The nanobody came to cover a surface of a Bacillaceae ferrous iron transporter FeoA-like domain-containing protein where helices, strands and loops meet, mixing hydrophobic and charged side chains. All structures and outcomes were computed, not measured, so every effect on binding is a prediction.

Target sequence: MVLADLKQGEKATIKDLSSLNQLVKTRLMNLGIYLGSEVNVKTKMPLGGPCVVECNGQRIGIRLHEANSIRVEKK

Starting nanobody: EVQLVESGGGLVQPGRSLTLSCAASGSISDDYIDGWYRQAPGKQRELVAAIDGDITYYADSVKGRFTISRDNAKNSIYLQMNSLRPEDTALYYCARQLLDRDATEYWGQGTQVTVSS

Folding the sequences together gives this model.
Amino acid sequence: MVLADLKQGEKATIKDLSSLNQLVKTRLMNLGIYLGSEVNVKTKMPLGGPCVVECNGQRIGIRLHEANSIRVEKK
Amino acid sequence: EVQLVESGGGLVQPGRSLTLSCAASGSISDDYIDGWYRQAPGKQRELVAAIDGDITYYADSVKGRFTISRDNAKNSIYLQMNSLRPEDTALYYCARQLLDRDATEYWGQGTQVTVSS
């Protein structure tokens, strides 16, 4: 499944980031999101807006099209 | 800190047009999404339109009537509202959602739009 499929309050582990373009991938890795990271979906904005995930105590905004390219395993 | 100041609201007759403006200032992230929200009395706040770079999003109730735009040189966001209806009456807010570290949403104070005969 992809990160975009998660509902608010669900947790998952990052399994694949390889489909992201390089700038997005680098941004997420610099913010602490990498293979094996655990994320918790805090909010999802309406109308296809970004989701906000919590990872390592930080809240990070991820655009829907980016979240559609991040493979995850639900916990 | 981001500060947002809305202007352009007022009382107009049905079928008329208004343009709302939002002046943004303060510390600037390069990674954010801007939007216009509205809240009518007794209702929940709803997203009206959003802009992410060149990509725009609209609520179904305003598609074809409202247009969001952004002037990066003026750090300003606009909402052109055409063919206004009484049901568009609401307090309209500008918001900026930062997407990087400490993802945070900033809000303006709101500007009232009233559409009445």

Numbering is sequential along each chain, not by an antibody scheme. In each round, a script made replacements in the best nanobody so far, called the template.

Round 1 made Asp100Tyr in CDR3. The starting design had no reliable pose, so Asp100 had no assignable partners. The variant was predicted to bind far more strongly and became the template. Tyr100 lay against target Arg27, Leu28 and Glu66, hydrogen-bonded to Arg63 and Glu66, and formed a backbone hydrogen bond with Gly61. A large ring with a polar tip probably suited this partly greasy, partly charged site.

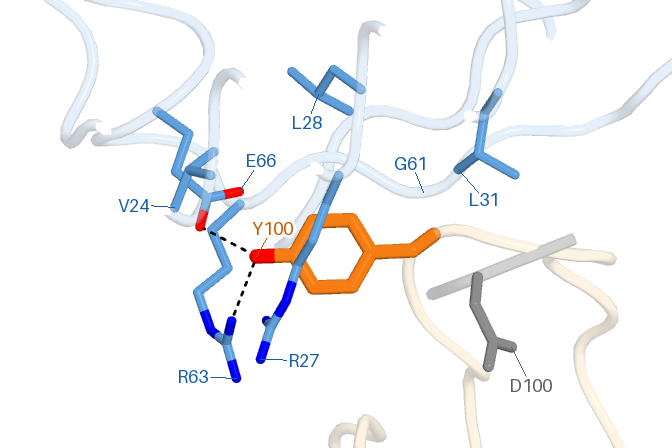
Asp100Tyr, with the old side chain gray, the new one orange and target residues, including Arg27, Leu28, Arg63 and Glu66, blue. Throughout, dashed lines are the polar contacts of just the one model drawn; the text counts only contacts that most of the models share.

Round 2 made Asp52Tyr in CDR2, where the aspartate rested against target Arg63 in a salt bridge. Predicted binding fell far below the template's. No credible pose remained, suggesting that a ring could not substitute for the charge pair.

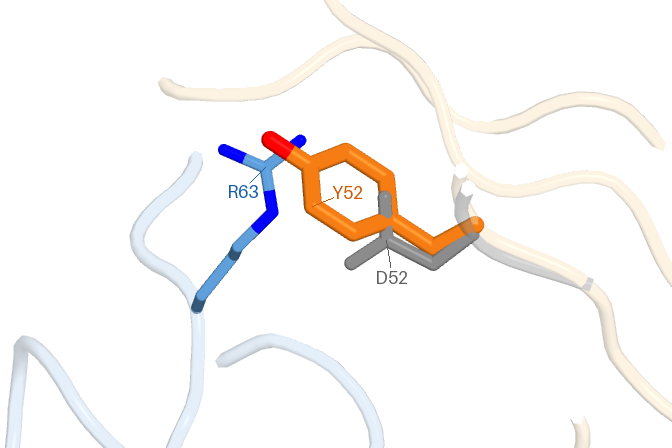
Asp52Tyr beside target Arg63, with the variant laid onto the template's pose.

Round 3 tried Asp52Asn at the same salt bridge to target Arg63. The replacement was computed to be strongly affinity-reducing, and the complex again became uncertain. Asparagine has nearly the shape of aspartate, so the negative charge was probably what mattered.

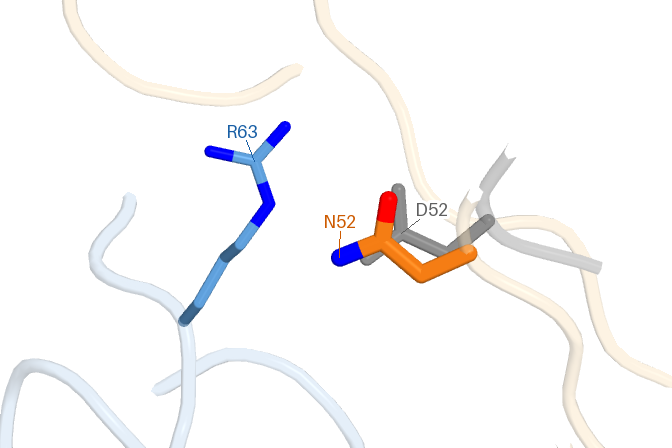
Asp52Asn beside target Arg63.

Round 4 combined Ile33Trp/Tyr58Met/Ala103Phe, one in each CDR. Ile33 had touched target Met45 and Pro50, Tyr58 had grazed target Leu47, and Ala103 had sat on target Val52, Arg59 and Ile60. The predicted consequence for complex formation was a loss. Trp33 met target Gly49 and Pro50 but left Met45, while Phe103 lost target Ile60. The larger side chains may have fitted poorly, though none was tested alone.

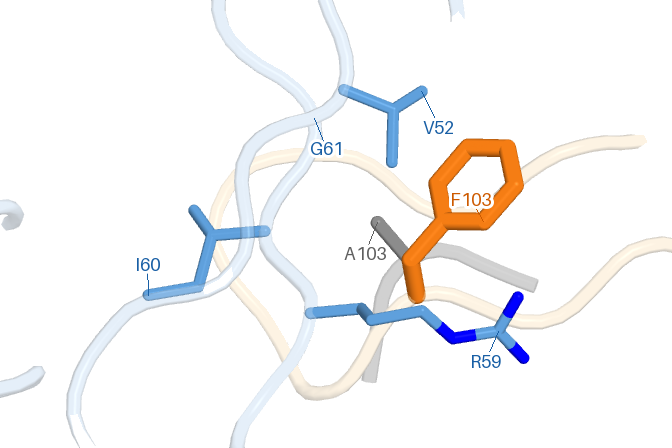
Ala103Phe with target Val52, Arg59, Ile60 and Gly61.

Round 5 evaluated Asp52Thr/Tyr100Leu, changing the partner of target Arg63 and the ring on target Arg27, Leu28 and Glu66. The result was modelled as a far looser binder, without a dependable pose. Losing the charge at binder position 52 could have sufficed, so the leucine's effect stayed unclear.

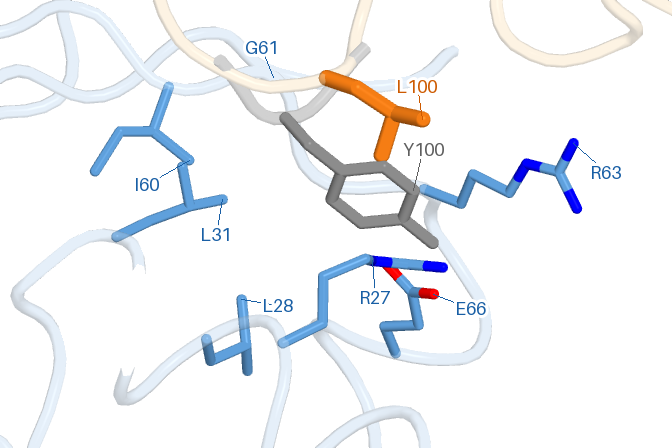
Tyr100Leu with target Arg27, Leu28, Arg63 and Glu66.

Round 6 made Ala50Gly/Arg101Trp. Ala50 in CDR2 had brushed target Met45, and Arg101 in CDR3 had leaned on target Leu31. The variant was predicted to bind far less strongly than the template. Trp101 kept its partner, but Gly50 had no lasting contact, and binder Ile33 and framework Leu47 both left target Met45. That disturbed packing may have contributed.

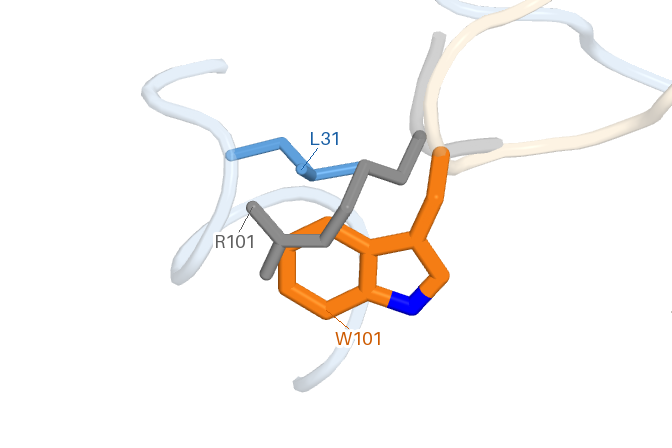
Arg101Trp beside target Leu31.

Round 7 made Asp31Glu/Leu98Ile/Ala103Pro. Asp31 in CDR1 had paired with target Arg27, Leu98 in CDR3 had grazed target Gly61, and Ala103 had bonded backbone to backbone with target Arg59. Modelled binding underperformed the template. Glu31 added a salt bridge to target Arg63, but packing on target Met45 and Pro46 was lost. Pro103 still hydrogen-bonded to target Arg59, although proline lacks an amide hydrogen and may have altered the pairing.

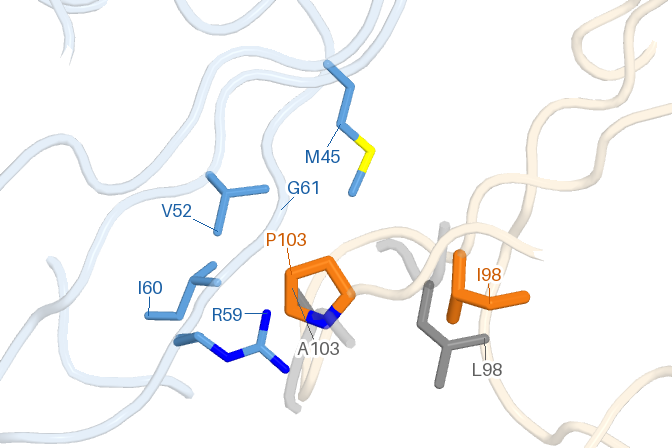
Ala103Pro and Leu98Ile with target Met45, Val52, Arg59 and Gly61.

Round 8 made Asp52Asn/Asp102Ser, at the salt bridge to target Arg63 and a CDR3 backbone hydrogen bond to target Arg59. The pair was predicted to be strongly affinity-reducing. No trustworthy pose emerged, but Asp52Asn alone had done the same, so little was learned about the serine.

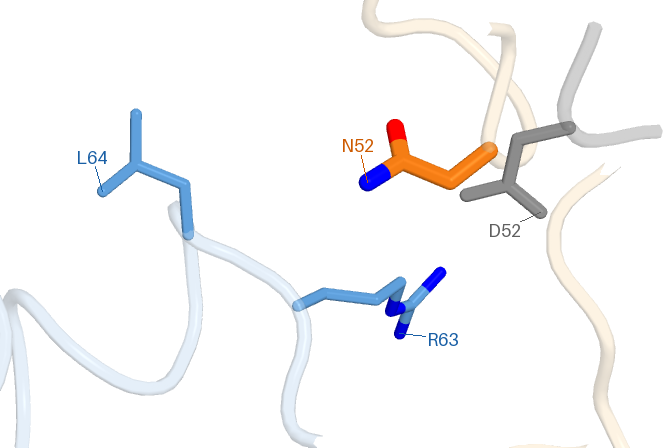
Asp52Asn with target Arg63 and Leu64.

Round 9 made Ile33Val/Gln97Leu. Ile33 had rested on target Met45 and Pro50, while Gln97 in CDR3 had only skimmed target Pro50 and Val52. The computed effect on complex formation was a gain, and the variant became the template. Val33 kept both partners, Leu97 settled onto target Met45, Pro50 and Val52, and binder Asp31 gained a salt bridge to target Arg63. Leucine plausibly suited this nonpolar patch better than an amide did, though the two replacements were not separated.

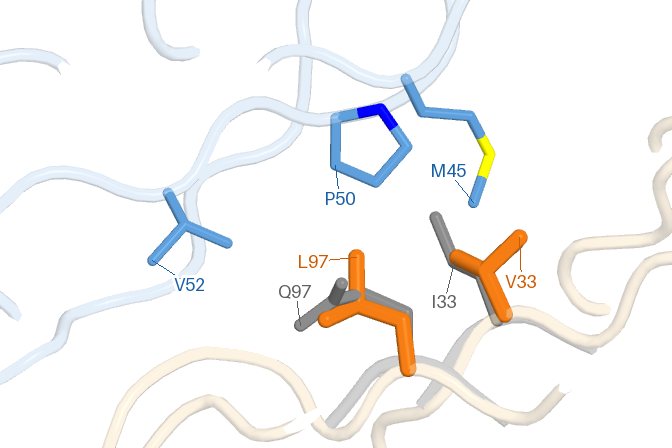
Gln97Leu and Ile33Val with target Met45, Pro50 and Val52.

Round 10 evaluated Tyr57Glu/Ala59Met/Arg101Trp. In CDR2, Tyr57 had covered target Leu47 and Gly48, and Ala59 had grazed that leucine; Arg101 had touched target Leu31. The prediction was a far looser binder. Glu57 held no steady contact, Trp101 stayed on its partner, and target Met45 exchanged binder Val33 and Leu47 for Tyr37. The interface seemed to have shifted, with no single replacement clearly responsible.

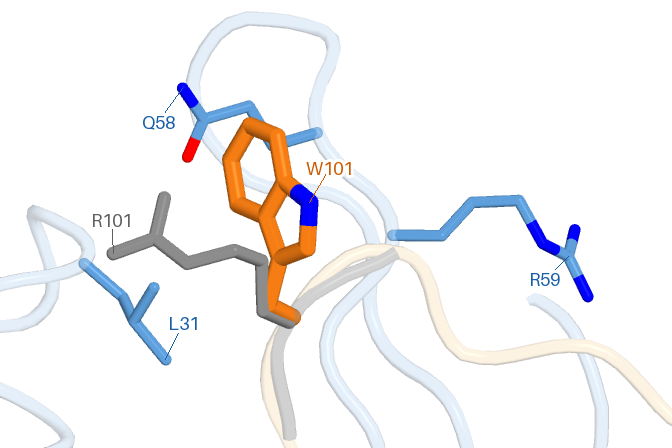
Arg101Trp with target Leu31, Gln58 and Arg59.

Round 11 made Tyr57Asn alone, removing the ring from target Leu47 and Gly48. The variant was expected to bind far less strongly. Asn57 only brushed target Gly48, and binder Tyr37 and Trp107 took the place of Val33 and Leu47 on target Met45. In this template, the ring probably helped seat the nanobody against the target loop.

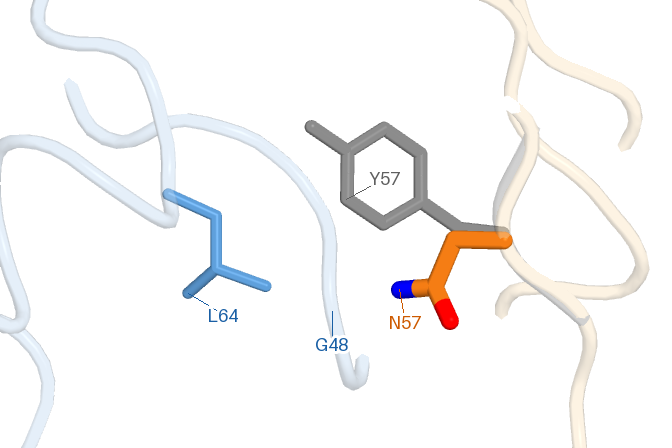
Tyr57Asn with target Gly48 and Leu64, the old binder laid onto the new pose.

Round 12 made Ile55Arg, at a CDR2 position without steady target contact. Predicted binding greatly underperformed the template. Arg55 reached target His65, but binder Val33, Leu47 and Leu97 all left target Met45, which met binder Tyr37 instead. The new contact apparently came at the expense of existing packing.

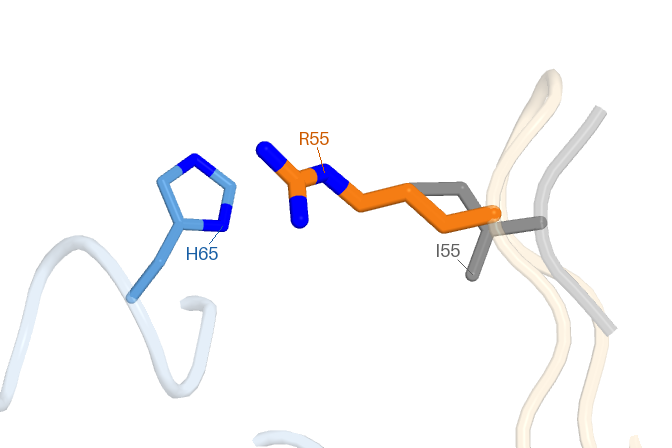
Ile55Arg beside target His65.

Round 13 made Tyr57Asn/Leu98Pro/Glu105Leu. Tyr57 had covered target Leu47 and Gly48; in CDR3, Leu98 had no steady partner and Glu105 had grazed target Met45. The set was computed to be affinity-enhancing and became the template. Leu105 packed against target Met45, Asn57 skimmed target Leu47, and Pro98 made no lasting contact. Since Tyr57Asn alone had been costly, the other replacements evidently compensated, perhaps through leucine covering the methionine, proline stiffening the loop, or both.

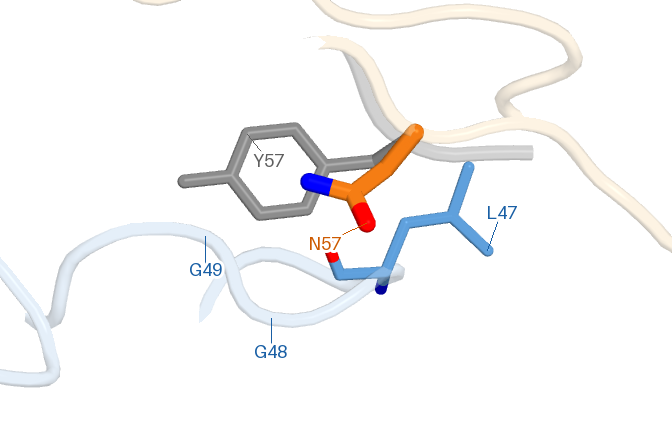
Tyr57Asn with target Leu47, Gly48 and Gly49.

Round 14 made Asp31Glu/Leu97Tyr. Asp31 had bridged target Arg27 and Arg63, and Leu97 had lain on target Pro50 and Val52. The predicted consequence for complex formation was a large loss. Glu31 kept both salt bridges, while Tyr97 touched target Met45, Val52 and Gly61 but not Pro50. Binder Tyr100 and Asp102 lost their hydrogen bonds to target Arg63 and Arg59, respectively, possibly because the added ring displaced CDR3.

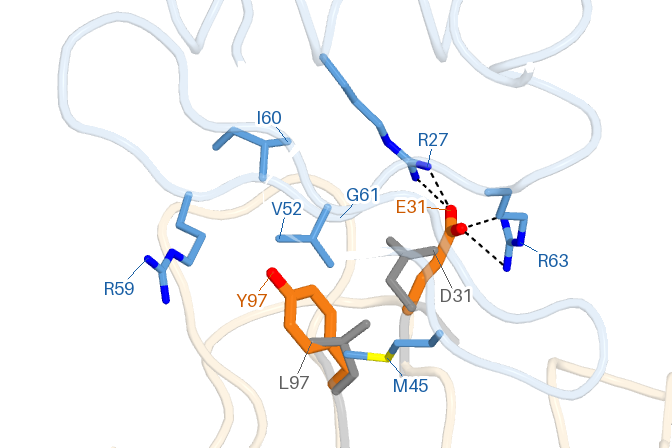
Leu97Tyr and Asp31Glu with target Arg27, Met45, Val52 and Arg63.

Round 15 evaluated Asn57Tyr/Leu97Phe/Tyr100Thr. Asn57 had skimmed target Leu47, Leu97 had covered target Pro50 and Val52, and Tyr100 had occupied the site around target Leu28. The variant was modelled as a far looser binder and could not be placed reliably. Removing the ring that first established the pose was a likely cause, though not an isolated one.

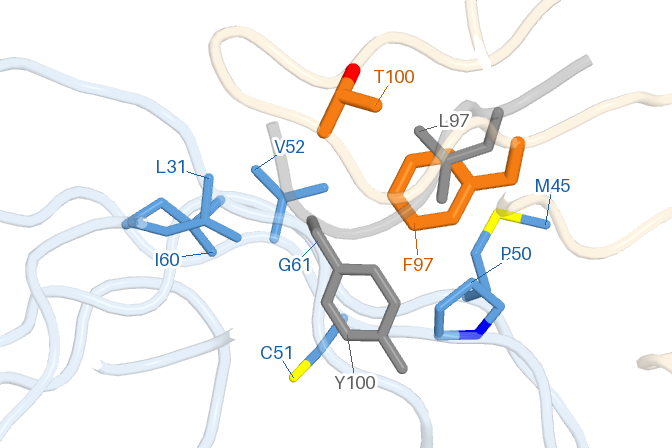
Tyr100Thr and Leu97Phe with target Leu31, Met45, Pro50 and Val52.

Round 16 made Asp52Trp/Ala59Phe/Leu97Phe. The old residues had, in turn, paired with target Arg63, brushed target Leu47, and covered target Pro50 and Val52. The variant was predicted to bind far less strongly, and no settled pose appeared. This matched every other removal of binder Asp52, although added bulk may also have mattered.

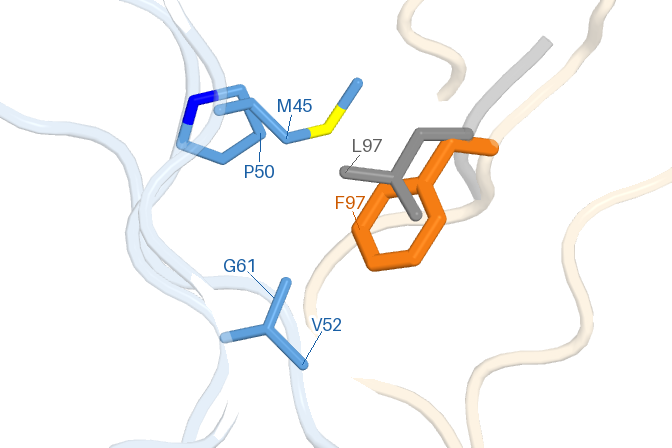
Leu97Phe with target Met45, Pro50, Val52 and Gly61.

Round 17 made Ala59Ser, where the alanine had lightly touched target Leu47. Predicted binding roughly paralleled that of the template, which was retained. Serine made the same glancing contact, suggesting that a small polar group mattered little at this edge.

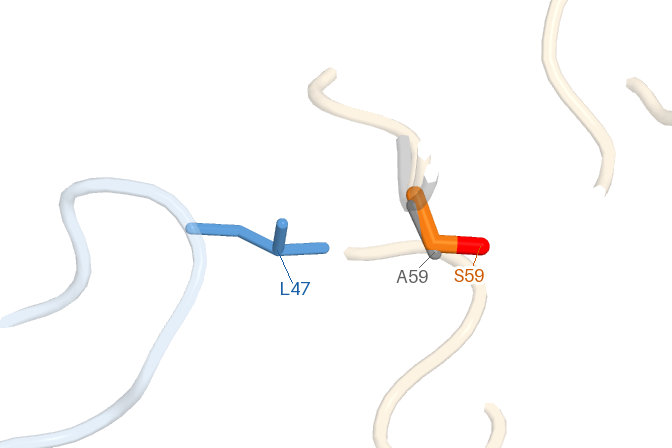
Ala59Ser beside target Leu47.

Round 18 made Asp30Leu/Arg101Tyr/Asp102Asn. Asp30 in CDR1 had grazed target Arg63, Arg101 had leaned on target Leu31, and Asp102 had bonded to the backbone of target Arg59. The set was computed to be about affinity-neutral and was not carried forward. Leu30 had no steady partner, Tyr101 still covered target Leu31, and Asn102 only brushed target Arg59. These positions seemed tolerant, unless opposing effects cancelled.

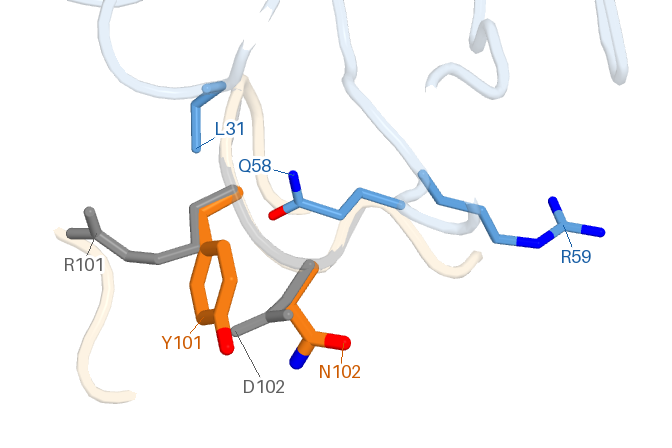
Arg101Tyr and Asp102Asn with target Leu31, Gln58 and Arg59.

Round 19 made Tyr58Gln/Tyr100Phe/Leu105Gly. Tyr58 had skimmed target Leu47, Tyr100 had hydrogen-bonded to target Arg63 and Glu66, and Leu105 had covered target Met45. The modelled effect on complex formation was a loss. Phe100 nestled among target Val24, Arg27, Leu28 and Leu31 and kept the backbone bond to Gly61, but the other hydrogen bonds vanished, and Gly105 left the methionine. A ring thus seemed enough to hold the pose, while the missing hydroxyl or leucine could have explained the decline.

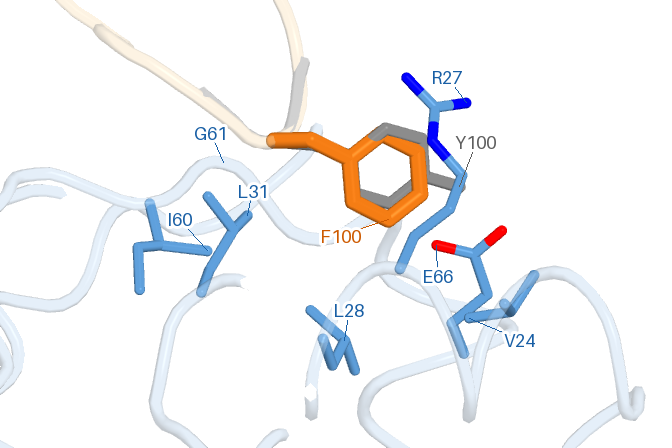
Tyr100Phe with target Val24, Arg27, Leu28, Leu31 and Glu66.

The best design was the template from round 13, carrying Ile33Val/Tyr57Asn/Gln97Leu/Leu98Pro/Asp100Tyr/Glu105Leu. It had a confidently modelled interface and was predicted to bind far better than the start.

Final sequence: EVQLVESGGGLVQPGRSLTLSCAASGSISDDYVDGWYRQAPGKQRELVAAIDGDITNYADSVKGRFTISRDNAKNSIYLQMNSLRPEDTALYYCARLPLYRDATLYWGQGTQVTVSS

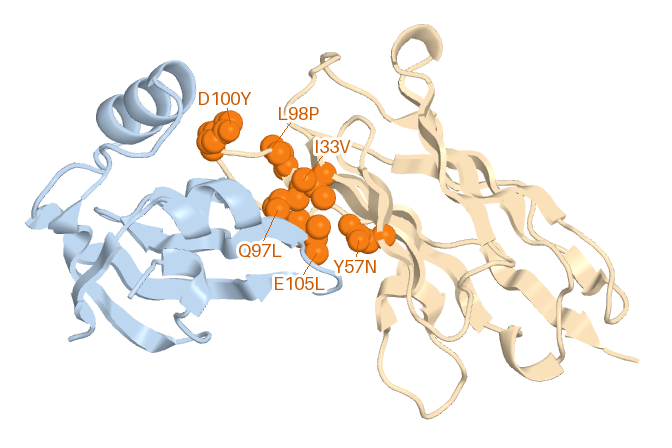
The whole final complex, with the target pale blue, the binder pale orange and side chains that differ from the start as orange spheres.

The predictions favored, above all, tyrosine at binder position 100 and aspartate at 52. The tyrosine joined packing on target Arg27 and Leu28 with hydrogen bonds to Arg63 and Glu66. The aspartate supplied negative charge opposite target Arg63, which binder Asp31 also paired with, along with target Arg27. Nearby, binder Leu99 lay on target Pro50, Gly61 and Arg63, and a small Ala103 accompanied backbone pairing with the target strand at Arg59.

Over target Met45, Pro50 and Val52, the predictions favored moderately sized aliphatic side chains: valine at binder position 33 and leucines at 97 and 105, with proline at 98, although all arrived in combinations. Binder Leu47 covered the adjoining target loop. Binder positions 30, 59, 101 and 102 appeared to allow some variation.

The predictions disfavored removing the charge at binder position 52 or the ring at 100. Variants with aromatics at 33, 97 or 103, or tryptophan at 101, also fared worse, though always alongside other replacements. An added contact, as with arginine at 55, was not expected to improve binding when it unsettled the packing already in place.